Substitutions in an antibody against a hydrogenase maturation protease

The target is a hydrogenase maturation protease from Chitinibacteraceae: MAPILFFAYGNPARGDDALGPLLADMFSAWISSQQLHTEIDVLFDFQLSPEHAYDITGRELIIFADASNTITEPCCWQIIEPCQPPTWLSHASTPAHVLWHCDTLLGNTPKLCYIISLHGYTYELGDALSASAHLALEQAHQLLQDFILCHLNQRHLKLAITAQP

The starting antibody Fv, with each chain numbered sequentially, is: VH: EVQLVESGGGLVQPGGSLRLSCAASGFSISSHRMHWVRQAPGKGLEWVASIFAGFGDTYYADSVKGRFTISADTSKNTAYLQMNSLRAEDTAVYYCARFRRIPGLYLNFHFAYWGQGTLVTVSS VL: DIQMTQSPSSLSASVGDRVTITCRASQSILRTLAWYQQKPGKAPKLLIYSADTLESGVPSRFSGSRSGTDFTLTISSLQPEDFATYYCQQKAYNTVTFGQGTKVEIK

Backbone model:
Amino acid sequence: MAPILFFAYGNPARGDDALGPLLADMFSAWISSQQLHTEIDVLFDFQLSPEHAYDITGRELIIFADASNTITEPCCWQIIEPCQPPTWLSHASTPAHVLWHCDTLLGNTPKLCYIISLHGYTYELGDALSASAHLALEQAHQLLQDFILCHLNQRHLKLAITAQP
Amino acid sequence: EVQLVESGGGLVQPGGSLRLSCAASGFSISSHRMHWVRQAPGKGLEWVASIFAGFGDTYYADSVKGRFTISADTSKNTAYLQMNSLRAEDTAVYYCARFRRIPGLYLNFHFAYWGQGTLVTVSS
Amino acid sequence: DIQMTQSPSSLSASVGDRVTITCRASQSILRTLAWYQQKPGKAPKLLIYSADTLESGVPSRFSGSRSGTDFTLTISSLQPEDFATYYCQQKAYNTVTFGQGTKVEIK
């Protein structure tokens, strides 16, 4: 199990709701090109559910990815905190709900938790990916690469400092 | 080694009830989604139900909703399918199955593990 | 609701023939498709996952491919042990869908 998890979700048949899954596909290719398979796992599902707490427990870093129609930028990074789901909702899951399930039931919740949201415009069944969503995808992929490389460099620097006599 | 062993199949009259068991070994069911898949004689495969044993999360095919109940006992490492109000069209071999999870693979939606099946016959 | 349309429903072929079986998804599922082989009286056996990745221990004469929502299983040179029924399968959201099956008979 790799210390970093990238978890994308969305419906690939509903236009820009495919942005998360498509970013995951691009990122997987990049991971292979950088030989980072031991550092990063990539997961995809059509939606989140409480069982995904088992995929995040014990990870150092979790990055969720989805489409959003409420942001104004091509993509947006946010820190996620665990949040208790309403008791009247069963099976409903957001990243914050999944983190809460992990924290409450399993422990070893990742200390670094983010979501990258990509600006989507079209969400109808059968829609093609919009031109603006292509731009969002490219920008998000670049930011993701930069973040990962920075994160790994910080870990490498920390290990080098602690190994010096 | 992962193994799944079904039991509890048999002959039952329409309207009757039967409980199937899937005993798992080589892994803990508490961290996996367990599935039932059935196959009527001479017909194709039909997914029936699933449970994530650790949370008790269940899903059902429309053809069995309200009549079948999937459950799990993590202390016995066993999943169950309670079948009520059985109909002739429920006659099938019932398989227990599980997805394999491959670390680093983002598309883990394939049944690598199957039991040998148990036959349920609904006939008067 | 994702429908999987598998074709043909049956075919007859000779040992050594190239055999092609097709599944079409009613909507985009990316590469979330698996292929199974089933012999009479036995449980299904996984052949291919993620549309085109060969399962360990499966002969290299089996291959899978994807073009959009069309998925293909190919047996490059049919062997006597390949006489079986083949199914495609996908999972979206909380349900699993199988194709109707293709029975491969040796002429």
């Amino acid at each position: 199990m790799a210390p970093i998890l990238f978890f994308a979700y969305g419906n690939p048949a509903r236009g820009d709701d495919a942005l998360g899954p498509l970013l995951a596909d691009m990122f997987s290719a990049w991971i292979s090109s950088q030989q980072l398979h031991t550092e990063i796992d990539v997961l995809f599902d059509f939606q989140l559910s409480p069982e995904h707490a088992y995929d995040i427990t014990g990870r150092e870093l979790i990055i969720f990815a989805d489409a959003s129609n409420t942001i104004t930028e091509p993509c947006c990074w946010q820190i996620i905190e665990p949040c208790q789901p309403p008791t009247w909702l069963s099976h409903a899951s957001t990243p914050a709900h999944v983190l809460w399930h992990c924290d409450t039931l399993l422990g070893n919740t990742p200390k670094l938790c983010y979501i990258i949201s990509l600006h989507g415009y079209t969400y109808e069944l059968g829609d093609a990916l919009s031109a603006s969503a292509h731009l969002a995808l490219e920008q998000a992929h670049q930011l993701l690469q930069d973040f990962i490389l920075c994160h790994l460099n910080q870990r490498h620097l920390k290990l080098a400092i602690t190994a010096q006599p | 080694e992962v193994q799944l062993v079904e039991s509890g199949g048999g002959l039952v009259q329409p309207g009757g009830s039967l409980r199937l068991s899937c005993a798992a070994s080589g892994f803990s069911i508490s961290s996996h989604r367990m599935h039932w898949v059935r196959q009527a004689p001479g017909k194709g495969l039909e997914w029936v139900a699933s449970i994530f044993a650790g949370f008790g999360d269940t899903y059902y095919a429309d053809s069995v909703k309200g009549r079948f109940t999937i459950s799990a006992d993590t202390s016995k490492n066993t999943a169950y399918l309670q079948m009520n109000s059985l109909r002739a069209e429920d006659t099938a071999v019932y398989y227990c199955a599980r997805f394999r999870r491959i670390p680093g693979l983002y598309l883990n939606f394939h049944f690598a593990y199957w039991g040998q099946g148990t036959l349920v016959t609904v006939s008067s | 609701d994702i429908q999987m349309t598998q074709s043909p429903s049956s075919l007859s072929a000779s040992v050594g023939d190239r055999v092609t079986i097709t599944c079409r998804a009613s909507q985009s599922i990316l590469r979330t498709l698996a292929w199974y082989q089933q012999k009479p009286g036995k449980a299904p056996k996984l052949l291919i996952y993620s549309a085109d990745t060969l399962e360990s221990g499966v002969p290299s004469r089996f291959s899978g491919s994807r073009s959009g929502t069309d998925f293909t299983l190919t047996i490059s040179s049919l062997q006597p042990e390949d006489f079986a029924t083949y199914y495609c399968q996908q999972k979206a959201y909380n349900t699993v869908t199988f194709g109707q099956g293709t029975k491969v008979e040796i002429k």

None of these binders has been made or assayed; all structures and binding effects are computed predictions.

Does heavy-chain F52→L confer improved recognition of the target? No; predicted recognition is about the same. In CDR-H2, F52 rests against target E51 and Y54, while the smaller leucine reaches only E51. Light-chain R31 also loses its salt bridge to target D25. Neither loss seems costly, and the starting design remains the incumbent, the best so far.

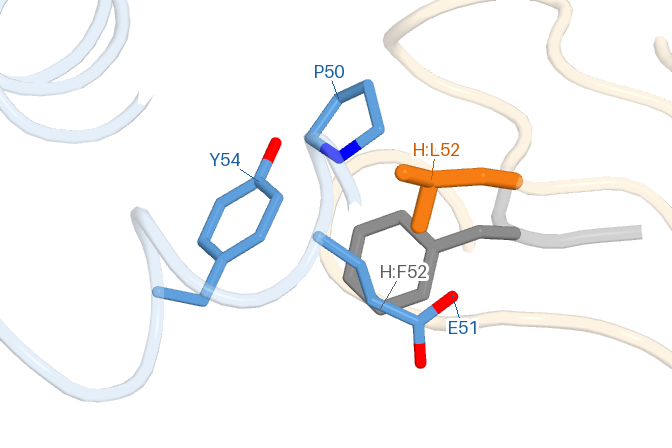
Heavy-chain F52→L beside target P50, E51 and Y54, with the old side chain gray, the new one orange and target residues blue. Throughout, dashed lines are the polar contacts of just the one model drawn; only those that persist from model to model count as bonds in the text.

Would heavy-chain G54→S hurt how the binder sticks to the target? No, it should help. The CDR-H2 glycine only grazes target Y54, whereas serine sits against it and forms a hydrogen bond. A small polar side chain probably suits this spot by adding both contacts with little bulk. This variant becomes the incumbent.

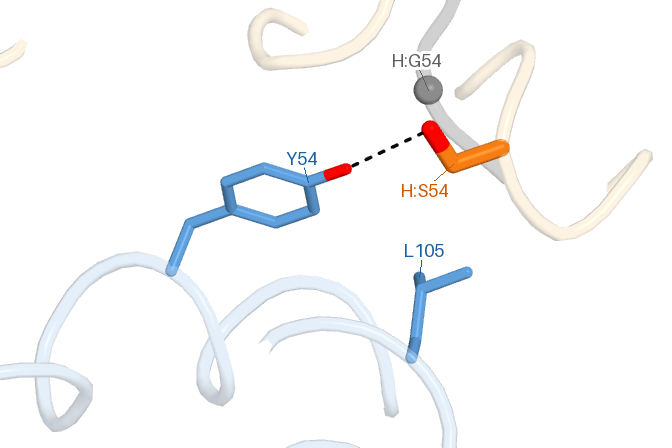
Heavy-chain G54→S with target Y54 and L105.

Does heavy-chain S31→G hurt or help binding? It hurts, by prediction. S31 in CDR-H1 also leans on target Y54, and glycine gives up most of that contact. CDR-H3 gains contacts with target D41 and F44, but these apparently cannot make up for the lost side chain or a more flexible backbone. S31 stays.

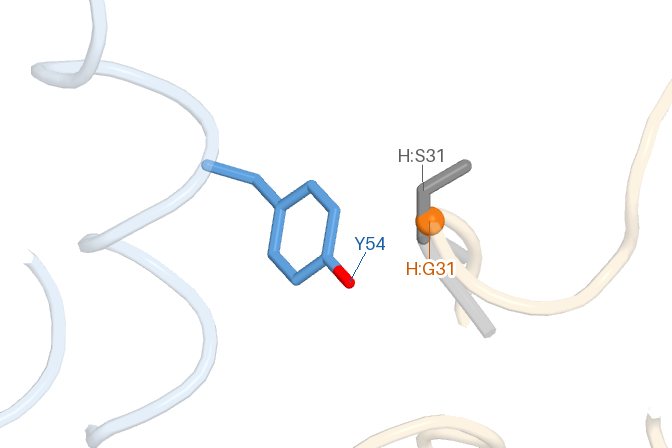
Heavy-chain S31→G with target Y54.

Is heavy-chain F109→Y a good or a bad idea for binding? Neither, really; modelled binding holds steady. The CDR-H3 phenylalanine lies against target F44 and D45. Tyrosine adds hydrogen bonds to target D45 and H52 but loses the F44 contact, which looks like an even trade. The incumbent keeps F109.

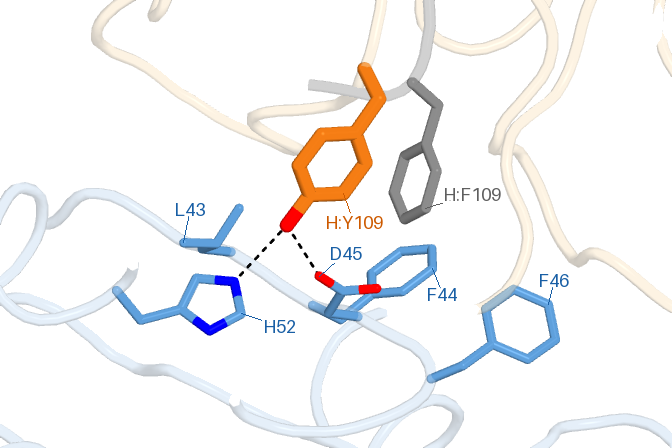
Heavy-chain F109→Y among target L43, F44, D45, F46 and H52.

True or false: would light-chain Y93→F boost affinity? False; predicted affinity stays level. Removing the hydroxyl in CDR-L3 costs a hydrogen bond to target N11, but the ring still meets target N11, F46 and Q47, and heavy-chain L107 picks up target F44. The hydroxyl seems dispensable, though the variant is not adopted.

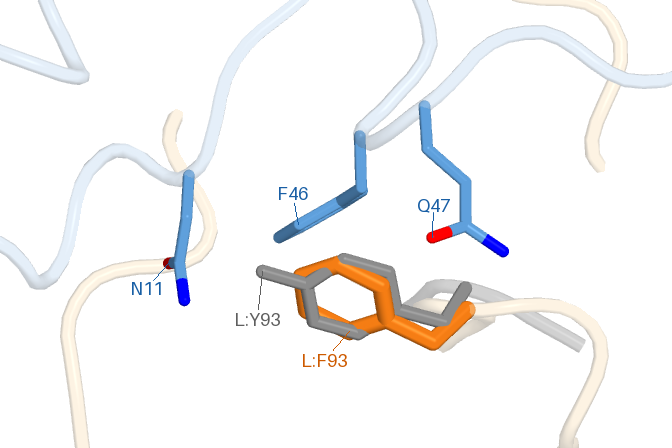
Light-chain Y93→F with target N11, F46 and Q47.

Does heavy-chain Y106→N improve recognition? No, computed recognition worsens. Y106 in CDR-H3 hydrogen-bonds to target D25 and lies against target F44. The shorter asparagine merely brushes target L43 and F44, and light-chain R31 loses its salt bridge to target D25. Giving up these contacts with nothing in return probably explains the drop, and Y106 stays.

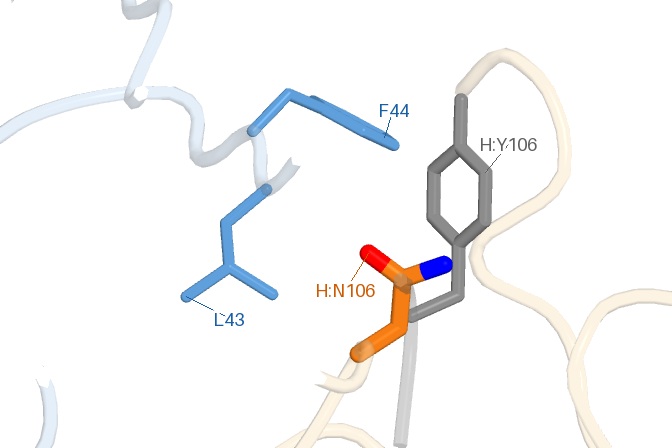
Heavy-chain Y106→N near target L43 and F44, with the old binder overlaid on the new pose.

Would heavy-chain S31→M hurt binding? Yes, it is predicted to hurt. Methionine touches target Y54 just as serine does, so the contacts do not explain the result. Since glycine also fares worse, the position may favor serine's small size and polarity together. The incumbent stands.

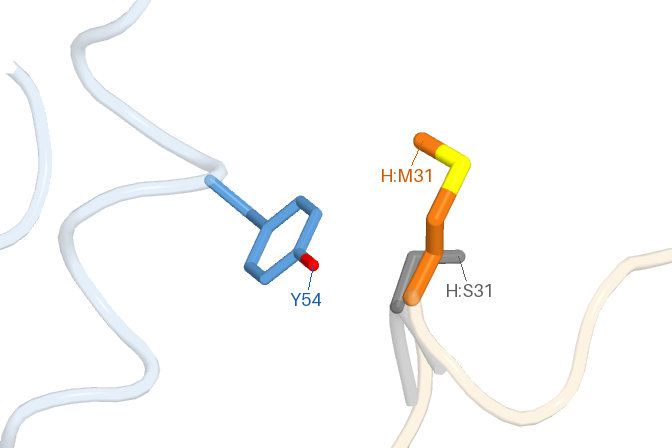
Heavy-chain S31→M with target Y54.

Does heavy-chain L105→V hurt or help? Neither, in the prediction. This CDR-H3 leucine only skims target S28 and V42, and valine is similarly distant from target V42 and L43. Heavy-chain G104 gains a backbone hydrogen bond to target D41, and heavy-chain L107 reaches target F44, without net benefit. In this pose the leucine seems to have little to lose, but it is retained.

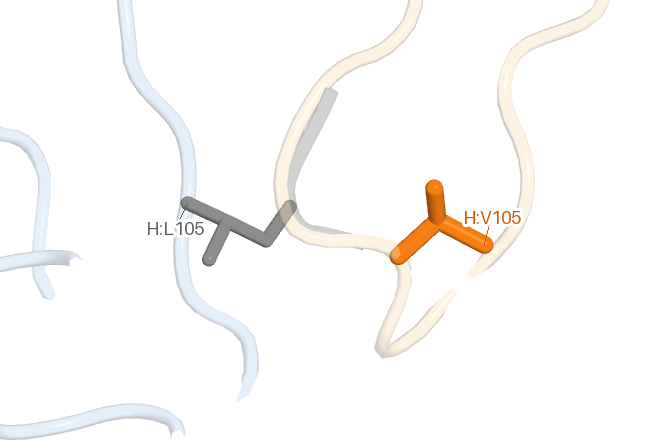
Heavy-chain L105→V, with the old binder overlaid on the new pose.

Is heavy-chain F55→Y a good idea or a bad one? A bad one; predicted binding drops. F55 in CDR-H2 nestles among target P50, E51, Y54, H101 and L105. Tyrosine gains a hydrogen bond to target H101 but loses contact with target E51 and Y54, and heavy-chain S54 loses its bond to Y54. Accommodating the hydroxyl probably pulls the ring out of a snug fit. F55 stays.

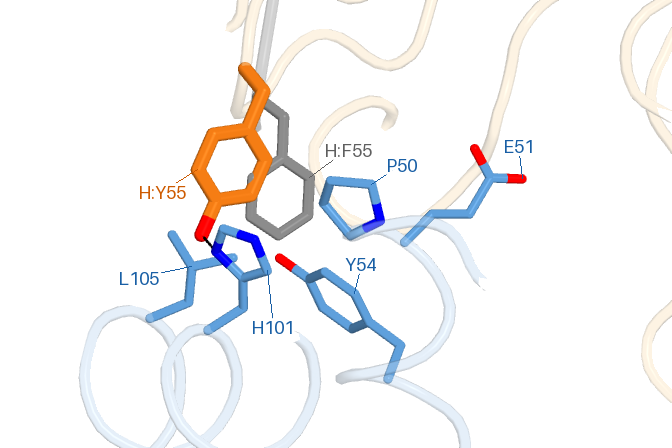
Heavy-chain F55→Y among target P50, E51, Y54, H101 and L105.

True or false: would heavy-chain Y106→D raise affinity? False; computed affinity stays about level. Like asparagine, aspartate gives up the tyrosine's hold on target D25 and F44, and light-chain R31 and T32 lose those same partners, respectively. Here, though, the backbone of heavy-chain G104 finds hydrogen bonds to target D55 and R59, and heavy-chain L105 meets target M1. This rearrangement may supply the compensation that asparagine lacks. The incumbent keeps Y106.

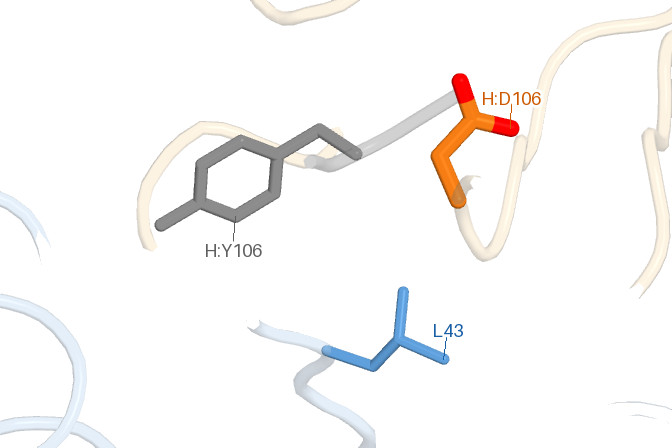
Heavy-chain Y106→D near target L43, with the old binder overlaid on the new pose.

Does heavy-chain F55→D confer better recognition? No, predicted recognition is far worse. Of the ring's partners, aspartate keeps only target P50. It probably leaves a largely nonpolar pocket unfilled while bringing negative charge near target E51. New contacts elsewhere, including a hydrogen bond from heavy-chain D57 to target H91, do not rescue it, and F55 is kept.

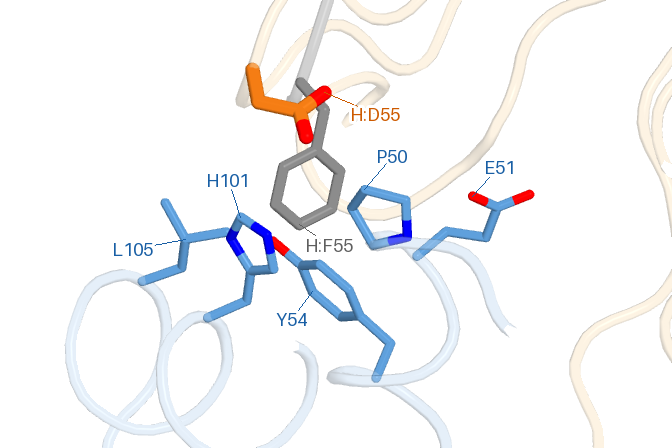
Heavy-chain F55→D with target P50, E51, Y54, H101 and L105.

Would heavy-chain I102→K hurt how the binder sticks? No, it is expected to help. The CDR-H3 isoleucine has no lasting target contact, and lysine hardly reaches target L43. Nearby, however, heavy-chain G104 forms a backbone hydrogen bond with the target strand at V42, and heavy-chain L105 settles against target A24, although light-chain R31 loses its salt bridge. The benefit may come from a reseated loop, or from positive charge facing an acidic surface. This variant, carrying heavy-chain S54 and K102, is the new incumbent.

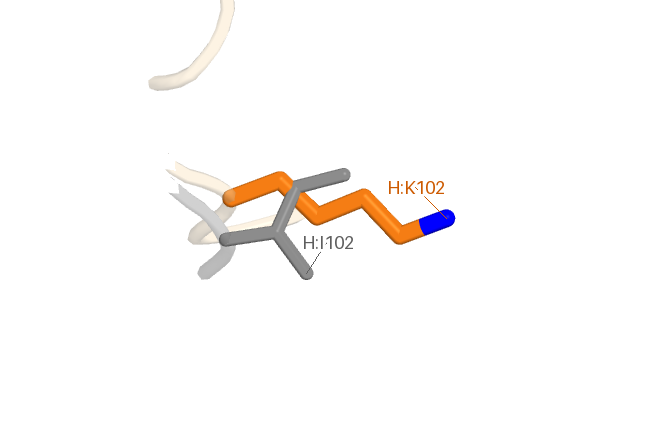
Heavy-chain I102→K, with no target residue close enough to draw.

Does heavy-chain L105→I hurt or help? The prediction is that it hurts. In the current incumbent, the leucine lies against target A24, D25 and V42. Isoleucine makes only glancing contact with target V42 and L43, and heavy-chain G104 loses its backbone bond to V42. Branching next to the backbone may be costly now that the loop is seated, whereas the similarly branched valine replaced a leucine that was hardly engaged. The leucine stays.

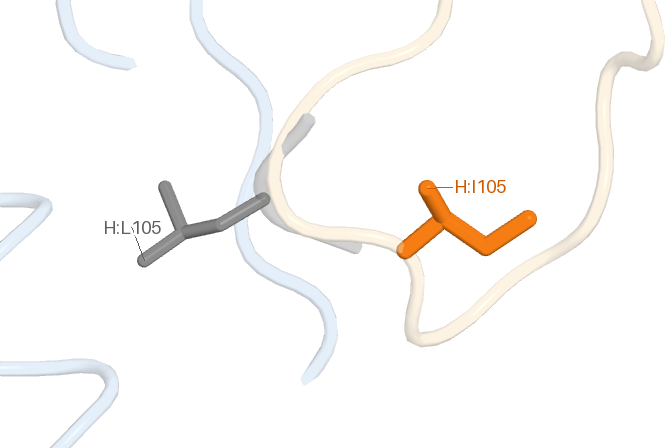
Heavy-chain L105→I, with the old binder overlaid on the new pose.

Is light-chain T95→V a good or a bad idea? A good idea; predicted affinity rises. Neither residue keeps steady contact with the target from this CDR-L3 position. Neighboring light-chain N94 gains a hydrogen bond to target E51, while heavy-chain R101 loses a salt bridge to it. Replacing a hydroxyl with a methyl may settle the loop, but the contacts do not clearly explain the gain. Light-chain V95 joins the incumbent.

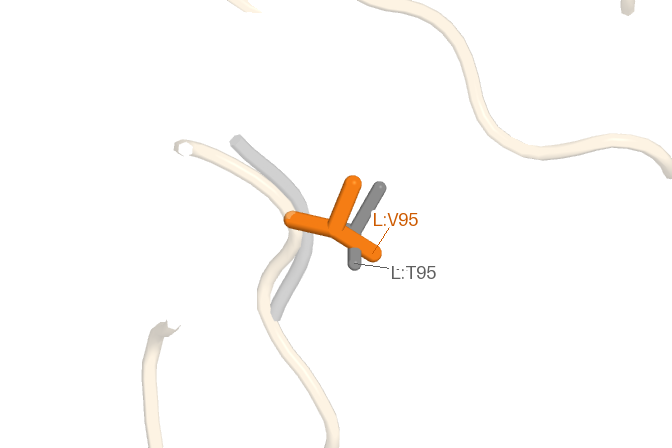
Light-chain T95→V, with no target residue close enough to draw.

True or false: would heavy-chain S30→K boost affinity? False; modelled affinity stays level. This CDR-H1 position hydrogen-bonds to target Y54 through its backbone, which lysine does equally well. Heavy-chain R101 regains its salt bridge to target E51, with no evident benefit. S30 is retained.

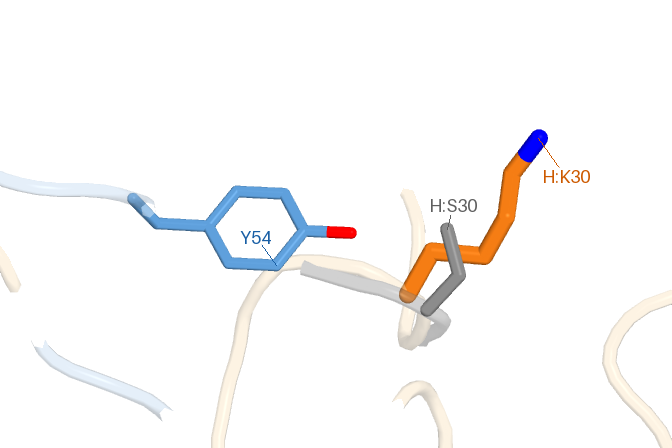
Heavy-chain S30→K with target Y54.

Does heavy-chain Y59→W improve recognition? No, predicted recognition worsens. Y59 in CDR-H2 both leans on and hydrogen-bonds to target H91. The bulkier tryptophan lacks that hydroxyl and only grazes target E51. Heavy-chain D57 also loses its bond to H91, and heavy-chain L105 slips off target D25. Losing the hold on H91 probably outweighs the new links from heavy-chain N108 to target D55 and from light-chain R31 to target D25. Y59 stays.

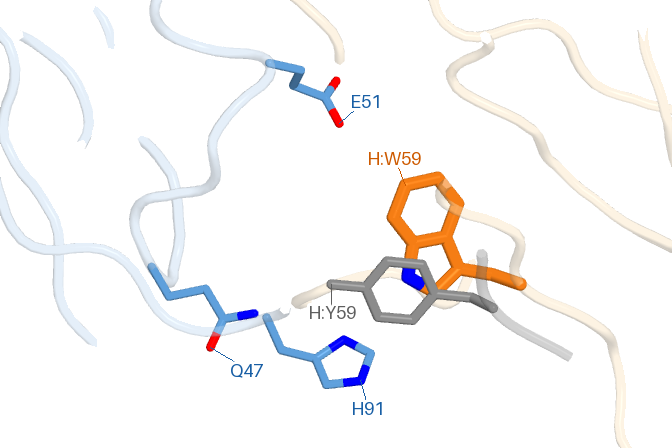
Heavy-chain Y59→W with target Q47, E51 and H91.

Would light-chain K91→R hurt binding? No, likely no real effect in the prediction. Either residue forms a salt bridge from CDR-L3 to target D45, suggesting that the charge matters more than the shape carrying it. The incumbent keeps K91.

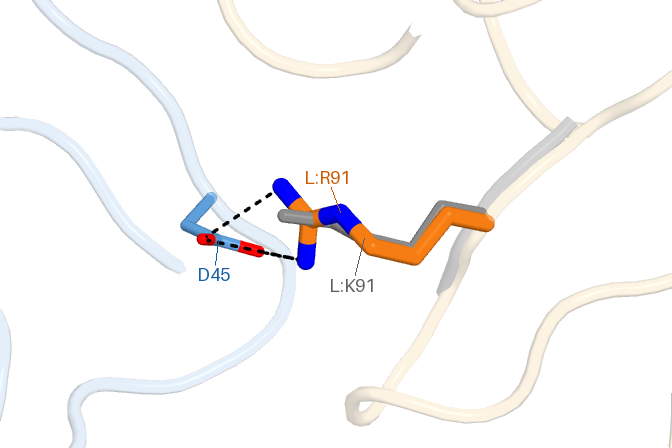
Light-chain K91→R with target D45.

The best design overall carries heavy-chain G54→S/I102→K and light-chain T95→V. It is predicted to bind far better than the starting antibody, with a confidently modelled interface.

Its sequence is: VH: EVQLVESGGGLVQPGGSLRLSCAASGFSISSHRMHWVRQAPGKGLEWVASIFASFGDTYYADSVKGRFTISADTSKNTAYLQMNSLRAEDTAVYYCARFRRKPGLYLNFHFAYWGQGTLVTVSS VL: DIQMTQSPSSLSASVGDRVTITCRASQSILRTLAWYQQKPGKAPKLLIYSADTLESGVPSRFSGSRSGTDFTLTISSLQPEDFATYYCQQKAYNVVTFGQGTKVEIK

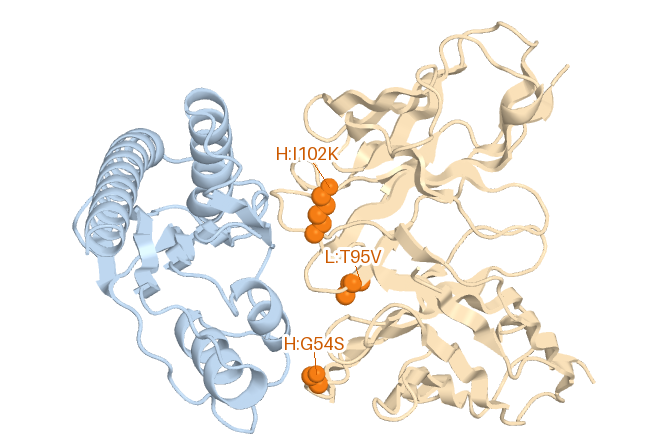
The final complex, with the target pale blue, the binder pale orange and the side chains that differ from the start as orange spheres.

The predictions favor a close fit around target Y54 and the neighboring pocket: serines at heavy-chain 31 and 54, and phenylalanine at heavy-chain 55. They also favor tyrosine at heavy-chain 59 for target H91, and leucine at heavy-chain 105 against target A24, D25 and V42. Away from close contact, lysine at heavy-chain 102 and valine at light-chain 95 appear to help indirectly.

Aromatic rings at heavy-chain 106 and 109 and light-chain 93 cover the target's F44 and F46, and the last two accept either phenylalanine or tyrosine. Positive residues at heavy-chain 33 and 101 and light-chain 91 meet target E51, D55 and D45, respectively, with lysine or arginine serving equally at light-chain 91.

Above all, the predictions argue against aspartate at heavy-chain 55. They also disfavor, on the heavy chain, tyrosine at 55, glycine or methionine at 31, tryptophan at 59, asparagine at 106 and isoleucine at 105 once that loop is seated. An added hydrogen bond tends to bring no predicted gain when it displaces good packing.